Scientist: The target is an OmpR/PhoB-type domain-containing protein from Chloroflexota.

Target sequence: MPGKDGIYIEKSTRCVWVDGILRPRKLSTSECKLLLFLASRNGEICSREETVHAVYRCKYQPGIDNGRLDALVEHARNKIENNPRSPRFLLTVYRAGHQLMGYSGNAR

Starting antibody Fv, numbered sequentially along each chain: VH: EVQLVQSGAEVKKPGESLKISCKASGYSFTFHFIGWVRQMPGKGLEWMGIIWPNNGKARYSPSFQGQVTISADKSISTAYLQWSSLKASDTAMYYCARGGRQILALDYWGQGTLVTVSS VL: DIQMTQSPSSLSASVGDRVTITCQASQDIKGLLNWYQQKPGKAPKLLIYDAKKLQTGVPSRFSGSGSGTDFTLTISSLQPEDIATYYCQQNDKSYRFTFGQGTKVEIK

This is the structural model for those sequences.
């Protein structure tokens, strides 16, 4: 059962629960990869390079991949955040990367 | 409103076990990491390690790996620091502190727990 | 690990003086540097994060500057309540924070 405080993602269905309530939209394949990668890192900040490798399985090219990753993060926020402009879970840390806070599942 | 309230001072003998606590209030406990910082008498601040309360995973600074256990109970918004066998060199002030959101800083600190270990 | 070296170890200044404390990282930490104030017998308090940003409630006489490896905390007009030890701290994304050794500030 998803926890009553936080975010939980089911890989097989790409469904998302926030505070124990199912979100109306499923994640895309890339959004799910992004969020589960960040969840597996236990709230650690992941660089853009390592995140691009985890999601797209390609060599990092900043001029192309920064825009693509930024768009992916924005799209994920629109599905999981009540206010995407003031995110609760999917956070950006200036010059460091991205992190997922509040994951309530088992992220071994 | 954010508060981190630590358990009271401890006087122990070498070889005894100890578990000190840090109770958080005024925020959602699972959305911030909790760190532990040691300050030996007359010395500076030393980072000990961190816990993510959402899943109970801890990461230790190399100097403290295997020396202490960091844990949390999210049902009561409490983090813990514990020793299985205290040494005289463990005499210090111990602080818990919260990680800020979207920043890599310790934005709120507990009042500290003085641990004295002597024969 | 990244070593942080503060200068000076201690200083004495008069009320109203401009005080500068420096912090040097052993390698480029960009702007991922924080400053803490610890008054005698008290817990540390966050003053400045991300090298330059003032924490809420911190007086404007405190400022931070620098990037890369060299950082400065400035107190524009020292006050009696600023008697404290000041620590810089780098934060890397693996959460192995490193503190400087501290700078003790006293009033003449």
């Amino acid at each position: 059962m998803p926890g009553k405080d936080g975010i939980y993602i089911e890989k097989s269905t790409r469904c998302v629960w926030v505070d124990g309530i199912l979100r109306p939209r499923k994640l895309s394949t890339s959004e799910c990869k992004l969020l589960l990668f960040l969840a597996s890192r236990n709230g650690e900040i992941c660089s853009r390079e390592e995140t691009v490798h985890a999601v797209y399985r390609c060599k990092y090219q900043p001029g192309i991949d920064n825009g693509r990753l930024d768009a992916l993060v924005e799209h994920a926020r629109n599905k999981i955040e009540n206010n995407p402009r003031s995110p609760r879970f999917l956070l950006t840390v200036y010059r460091a990367g991205h992190q997922l806070m509040g994951y309530s599942g088992n992220a071994r | 409103e954010v508060q981190l309230v630590q358990s009271g001072a401890e006087v122990k003998k070498p070889g005894e076990s100890l578990k000190i606590s840090c109770k958080a209030s005024g925020y959602s406990f699972t959305f911030h990491f909790i760190g532990w910082v040691r300050q030996m008498p007359g010395k500076g601040l030393e980072w000990m390690g961190i816990i993510w309360p959402n899943n109970g995973k801890a990461r230790y600074s190399p100097s403290f790996q295997g020396q202490v256990t960091i844990s949390a109970d999210k049902s009561i918004s409490t983090a813990y620091l514990q020793w299985s066998s205290l040494k005289a060199s463990d005499t210090a002030m111990y602080y818990c502190a919260r990680g800020g959101r979207q920043i890599l800083a310790l934005d709120y600190w507990g009042q500290g727990t003085l641990v004295t270990v002597s024969s | 690990d990244i070593q942080m070296t503060q200068s000076p170890s201690s200083l004495s200044a008069s009320v109203g003086d401009r005080v500068t404390i420096t912090c040097q990282a052993s390698q480029d930490i960009k702007g991922l540097l924080n400053w803490y104030q610890q008054k005698p017998g008290k817990a540390p308090k966050l003053l400045i994060y991300d090298a330059k940003k003032l924490q809420t409630g911190v007086p404007s006489r405190f400022s931070g500057s620098g990037s890369g490896t060299d950082f400065t905390l400035t107190i524009s007009s020292l006050q009696p309540e600023d008697i404290a030890t000041y620590y810089c701290q780098q934060n890397d994304k693996s959460y192995r924070f490193t503190f400087g050794q501290g700078t003790k500030v006293e009033i003449k």

All structures and binding outcomes here are computational estimates, and none has been measured.

What happens in the first trial, heavy Trp52→Ser?

Colleague: It ranks far worse. The tryptophan lies against target Asn42, Gly43 and Glu44 and hydrogen-bonds to the Asn42 backbone. With serine there is no reliable predicted pose, probably because so small a side chain cannot cover that loop.

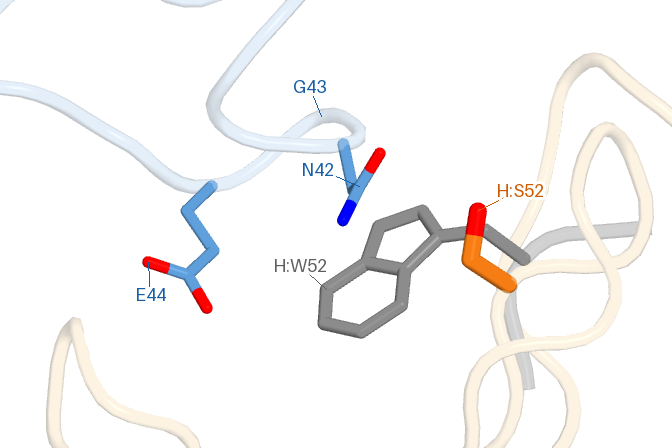
Heavy Trp52→Ser beside target Asn42, Gly43 and Glu44, with the old side chain gray, the new one orange and target residues blue. Only one of the repeated predictions is pictured each time, with dashes for its possible hydrogen bonds; the description keeps to bonds found in a majority of the models.

Scientist: What about heavy Phe31→His?

Colleague: That is predicted to weaken binding greatly. Phenylalanine rests against target Arg88, Phe89, Met101 and Gly102, whereas the histidine version cannot be placed with confidence. A polar ring may suit this partly hydrophobic patch poorly.

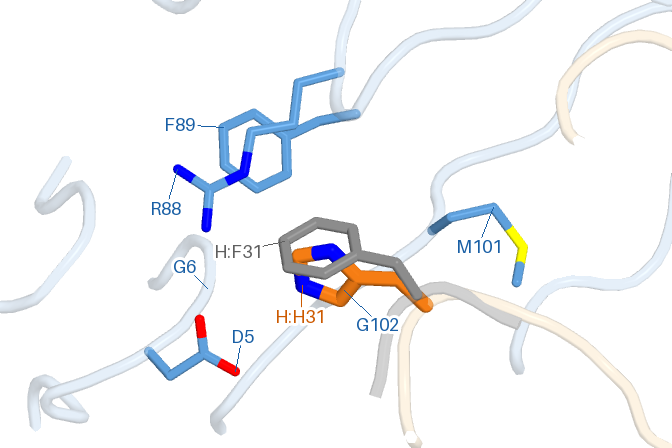
Heavy Phe31→His near target Arg88, Phe89, Met101 and Gly102.

Scientist: And light Tyr95→Arg?

Colleague: The design ranks worse. Tyrosine contacts target Gly43 and Glu44 and hydrogen-bonds to Gln99 and the Gly43 backbone. Arginine leaves the pose uncertain, suggesting that a positive charge near Glu44 cannot substitute for the ring and its hydroxyl.

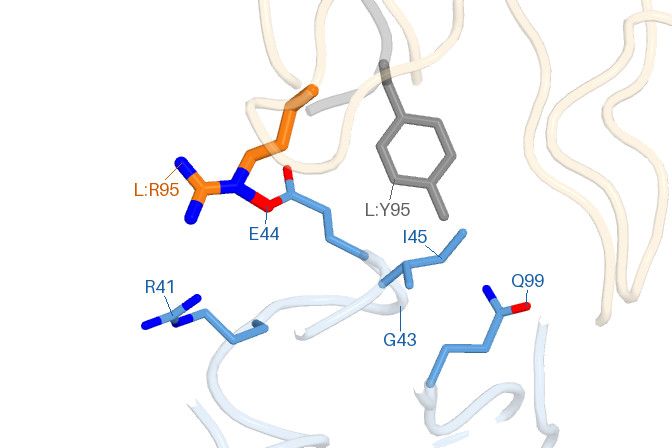
Light Tyr95→Arg with target Gly43, Glu44 and Gln99.

Scientist: How does heavy Ser28→Thr + light Lys93→Arg fare?

Colleague: It ranks about the same, so the starting design stays. Either residue at heavy 28 only grazes target Asp5. Arginine keeps lysine's contact with target Ile45 and its salt bridge to Glu50, and also reaches Ser47 and Ala96. The light Lys30 backbone gains a hydrogen bond to target Arg95, but these additions bring no clear benefit.

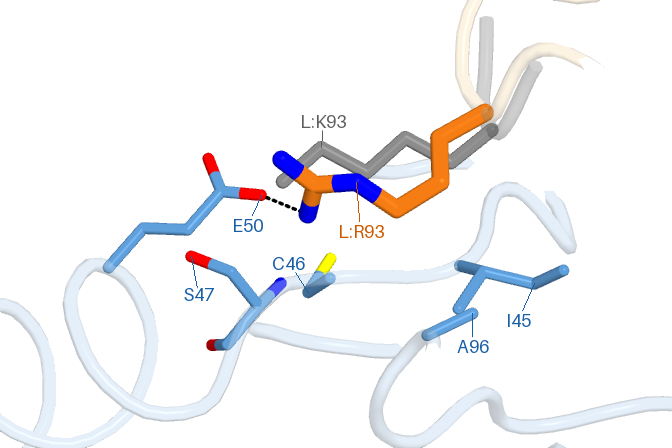
Light Lys93→Arg among target Ile45, Ser47, Glu50 and Ala96.

Scientist: What does heavy Phe33→Val do?

Colleague: It is predicted to strengthen binding greatly, giving the best design so far. Phenylalanine only brushes target Met101, and valine makes no lasting target contact. Nearby, heavy Trp52 and Asn55 gain hydrogen bonds to the backbones of target Gly43 and Asn42, respectively, and heavy Lys57 gains a salt bridge to target Glu44. Heavy Trp52 and light Tyr95 also give up some contact with that loop. Removing bulk may let the neighbors settle more favorably.

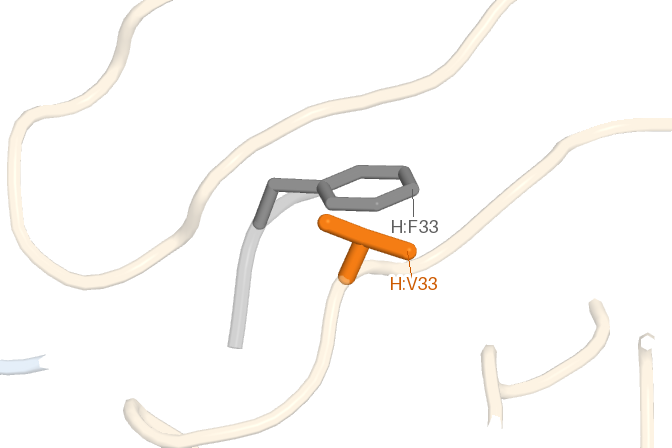
Heavy Phe33→Val, with no target residue close enough to draw.

Scientist: From that design, what about heavy Arg101→Thr + heavy Leu104→Ile?

Colleague: The pair ranks worse. Arginine lies along target Arg88 and Leu91 and hydrogen-bonds to the backbones of Pro87 and Arg88, and threonine loses all of this. Isoleucine keeps leucine's contacts with target Ile45 and Val93. Losing arginine seems the likelier cause, though neither edit is tested alone.

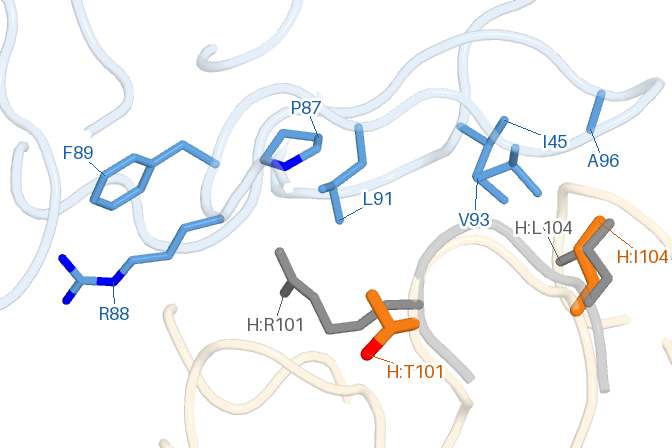
Heavy Arg101→Thr + heavy Leu104→Ile near target Ile45, Pro87, Arg88, Leu91 and Val93.

Scientist: And light Asn91→Gly?

Colleague: This ranks better and becomes the best design so far. Neither residue touches the target consistently, so the contacts do not explain the gain.

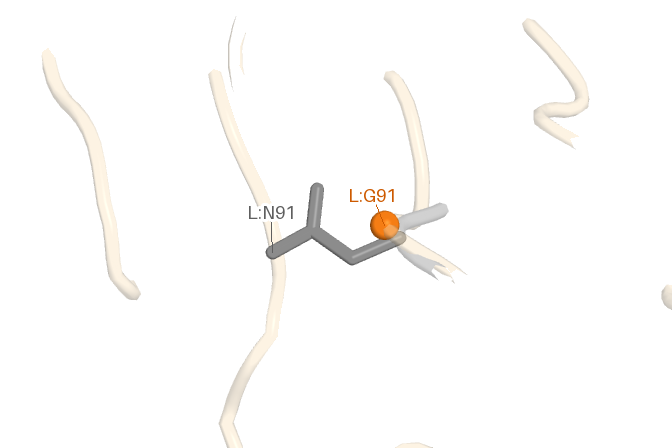
Light Asn91→Gly, with no target residue near enough to show.

Scientist: What comes of light Leu32→Met?

Colleague: Predicted binding is essentially unchanged, and leucine stays. Both side chains skim target Tyr94 and Arg95. Methionine also brushes Ala96, and light Tyr95 gains a hydrogen bond to target Gln99, without a clear advantage.

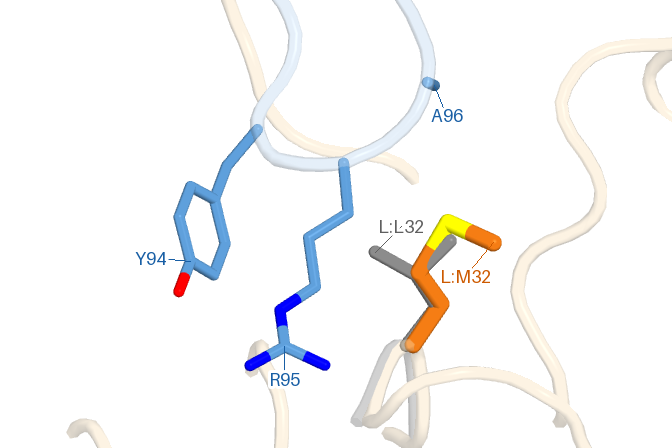
Light Leu32→Met beside target Tyr94, Arg95 and Ala96.

Scientist: How about light Lys93→Trp?

Colleague: It ranks far worse. Lysine sits against target Ile45 and Ala96 and forms a salt bridge with Glu50, while tryptophan yields no dependable pose. Since arginine is tolerated in the earlier pair, this site probably prefers a flexible, positive side chain to a bulky, neutral ring.

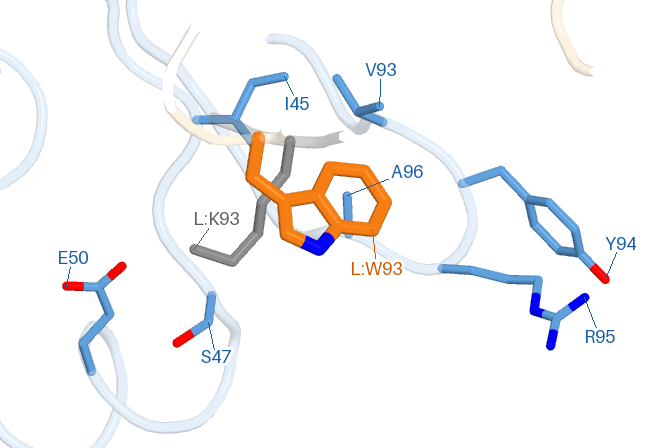
Light Lys93→Trp with target Ile45, Glu50 and Ala96.

Scientist: And light Leu32→Val?

Colleague: The ranking hardly moves, so the edit is not kept. Valine turns leucine's glancing contact with target Tyr94 and Arg95 into firmer packing. The position seems indifferent among the hydrophobic side chains tried.

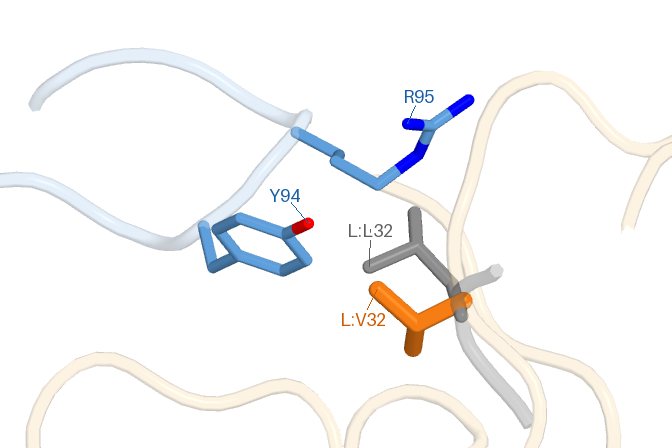
Light Leu32→Val next to target Tyr94 and Arg95.

Scientist: What happens with light Gly31→Pro + light Asp50→Ala?

Colleague: Together they are predicted to weaken binding. Proline presses against target Arg95, which glycine only grazes, and alanine keeps aspartate's contact with Tyr94. Light Lys53 also reaches target Tyr94, but the light Lys30 backbone loses its hydrogen bond to target Arg95. Proline's rigidity may disturb that loop, although either edit could be responsible.

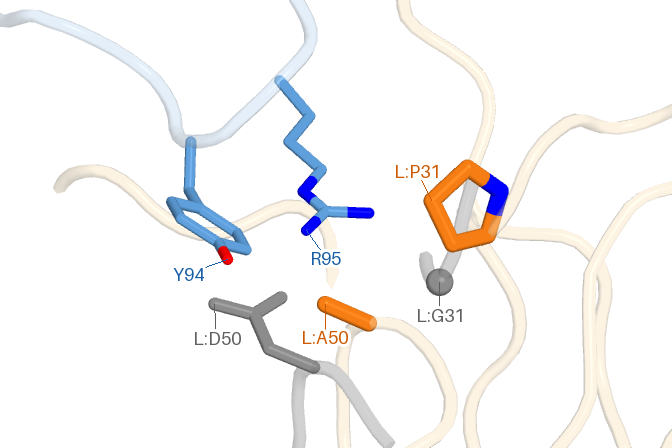
Light Gly31→Pro + light Asp50→Ala beside target Tyr94 and Arg95.

Scientist: What about heavy Gln102→Thr?

Colleague: That ranks worse. Glutamine lies against target Leu91 and Thr92 and hydrogen-bonds to the Thr92 backbone. Threonine trades these for a backbone-to-backbone hydrogen bond with target Tyr94, and may be too short to fill the same space.

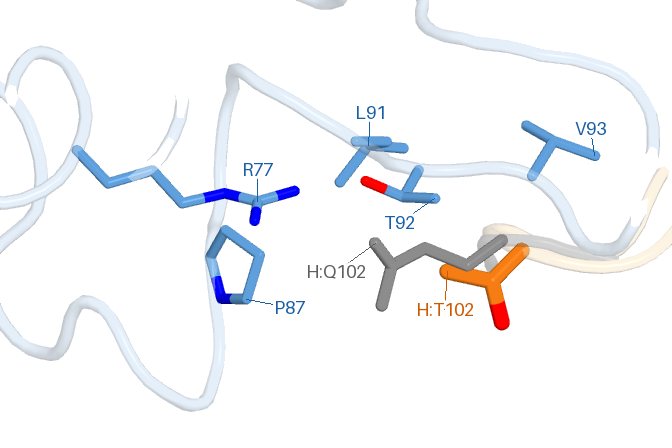
Heavy Gln102→Thr near target Arg77, Leu91 and Thr92.

Scientist: How does light Gly31→Tyr + light Asp50→Glu compare?

Colleague: It ranks far worse than the best design so far. Tyrosine adds packing against target Arg95 and glutamate maintains contact with Tyr94, yet the hydrogen bond from the light Lys30 backbone to target Arg95 disappears again. The loop may need glycine's flexibility, but both trials also change light Asp50, so the cause remains open.

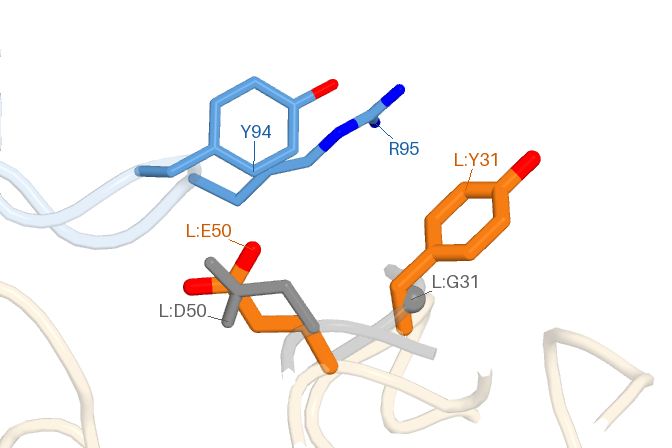
Light Gly31→Tyr + light Asp50→Glu with target Tyr94 and Arg95.

Scientist: And heavy Phe31→Thr + heavy His32→Tyr?

Colleague: This pair is predicted to strengthen binding and is carried forward. Threonine keeps phenylalanine's contacts with target Arg88, Phe89 and Met101, losing only Gly102. Tyrosine, like histidine, just skims Met101. Hydrogen bonds appear from heavy Ser28, Thr30 and Gln102 to target Arg88, Asp5 and Arg77, respectively. So heavy 31 need not be aromatic, at least beside heavy Tyr32. A compact side chain may let its neighbors approach, though the credit belongs to the pair.

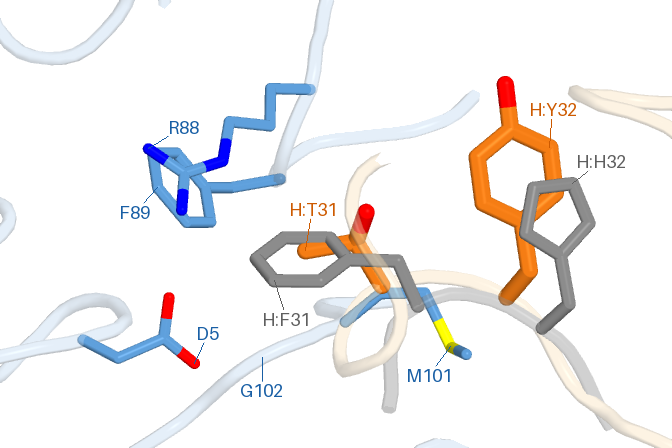
Heavy Phe31→Thr + heavy His32→Tyr near target Asp5, Arg88, Phe89 and Met101.

Scientist: What does heavy Gln102→Asp do?

Colleague: The design ranks worse. Aspartate still touches target Thr92 and adds a backbone-to-backbone hydrogen bond with Tyr94, but loses the Leu91 contact and the hydrogen bonds to Arg77 and the Thr92 backbone. As with threonine, reach seems to matter, and a charge complementary to target Arg77 does not compensate.

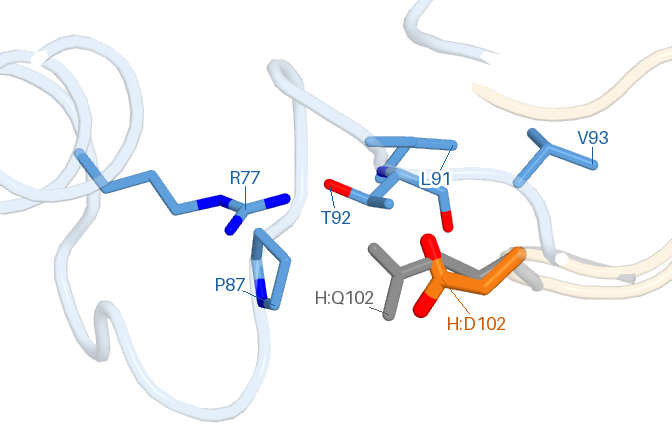
Heavy Gln102→Asp beside target Arg77, Leu91 and Thr92.

Scientist: And heavy Leu104→Phe?

Colleague: It is predicted to weaken binding. Both residues meet target Ile45 and Val93, but with phenylalanine, heavy Gln102 loses its contact with target Leu91 and its hydrogen bonds to Arg77 and Thr92. The larger ring may displace that neighbor, outweighing new contacts from heavy Ser28 and Thr30 to target Asp5.

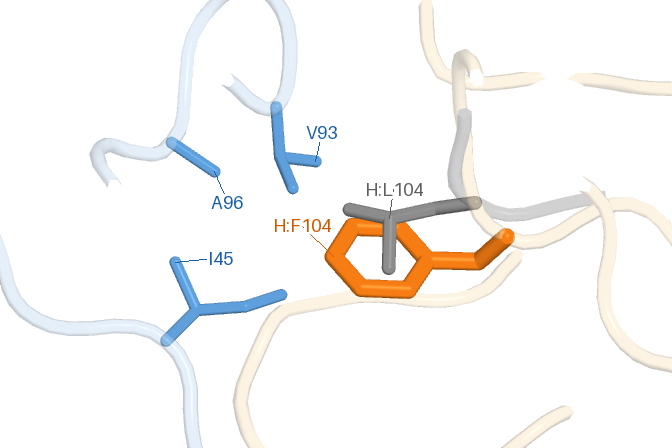
Heavy Leu104→Phe among target Ile45, Val93 and Ala96.

Scientist: Which design is best overall?

Colleague: The one carrying heavy Phe31→Thr + heavy His32→Tyr + heavy Phe33→Val + light Asn91→Gly. It ranks far better than the start, and its interface is predicted with confidence.

Final sequence: VH: EVQLVQSGAEVKKPGESLKISCKASGYSFTTYVIGWVRQMPGKGLEWMGIIWPNNGKARYSPSFQGQVTISADKSISTAYLQWSSLKASDTAMYYCARGGRQILALDYWGQGTLVTVSS VL: DIQMTQSPSSLSASVGDRVTITCQASQDIKGLLNWYQQKPGKAPKLLIYDAKKLQTGVPSRFSGSGSGTDFTLTISSLQPEDIATYYCQQGDKSYRFTFGQGTKVEIK

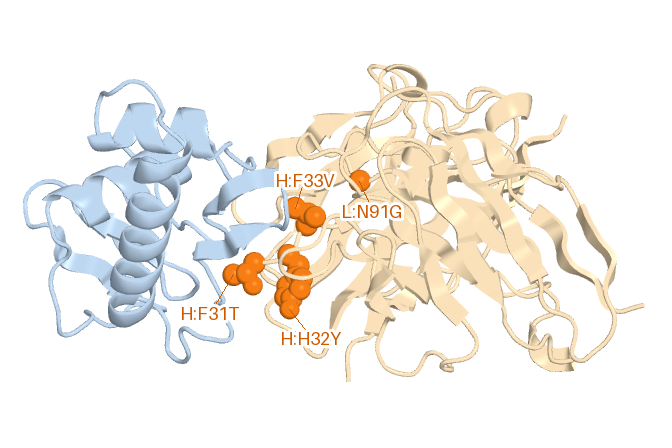
The whole final complex, with the target pale blue, the binder pale orange and side chains that differ from the start as orange spheres.

Scientist: So what does this target want from a binder?

Colleague: The predictions favor aromatic side chains at heavy 52 and light 95 against the target's Gly43 to Ile45 stretch, with heavy Lys57 and Arg59 pairing with target Glu44. They favor long, hydrogen-bonding side chains, heavy Arg101 and Gln102, along target Arg88, Leu91 and Thr92, and a medium-sized aliphatic one, heavy Leu104, against target Ile45 and Val93. Light 93 appears to suit lysine or arginine, though its salt bridge to target Glu50 does not persist in the final model.

Smaller residues are favored just off the interface, namely valine at heavy 33 and glycine at light 91, and heavy Thr31 does well when paired with heavy Tyr32. The predictions argue against histidine at heavy 31, shortening heavy 102, placing large rings at heavy 104 or light 93, and replacing light Gly31 and Asp50 together. Extra packing alone, as at light 32, need not improve predicted binding.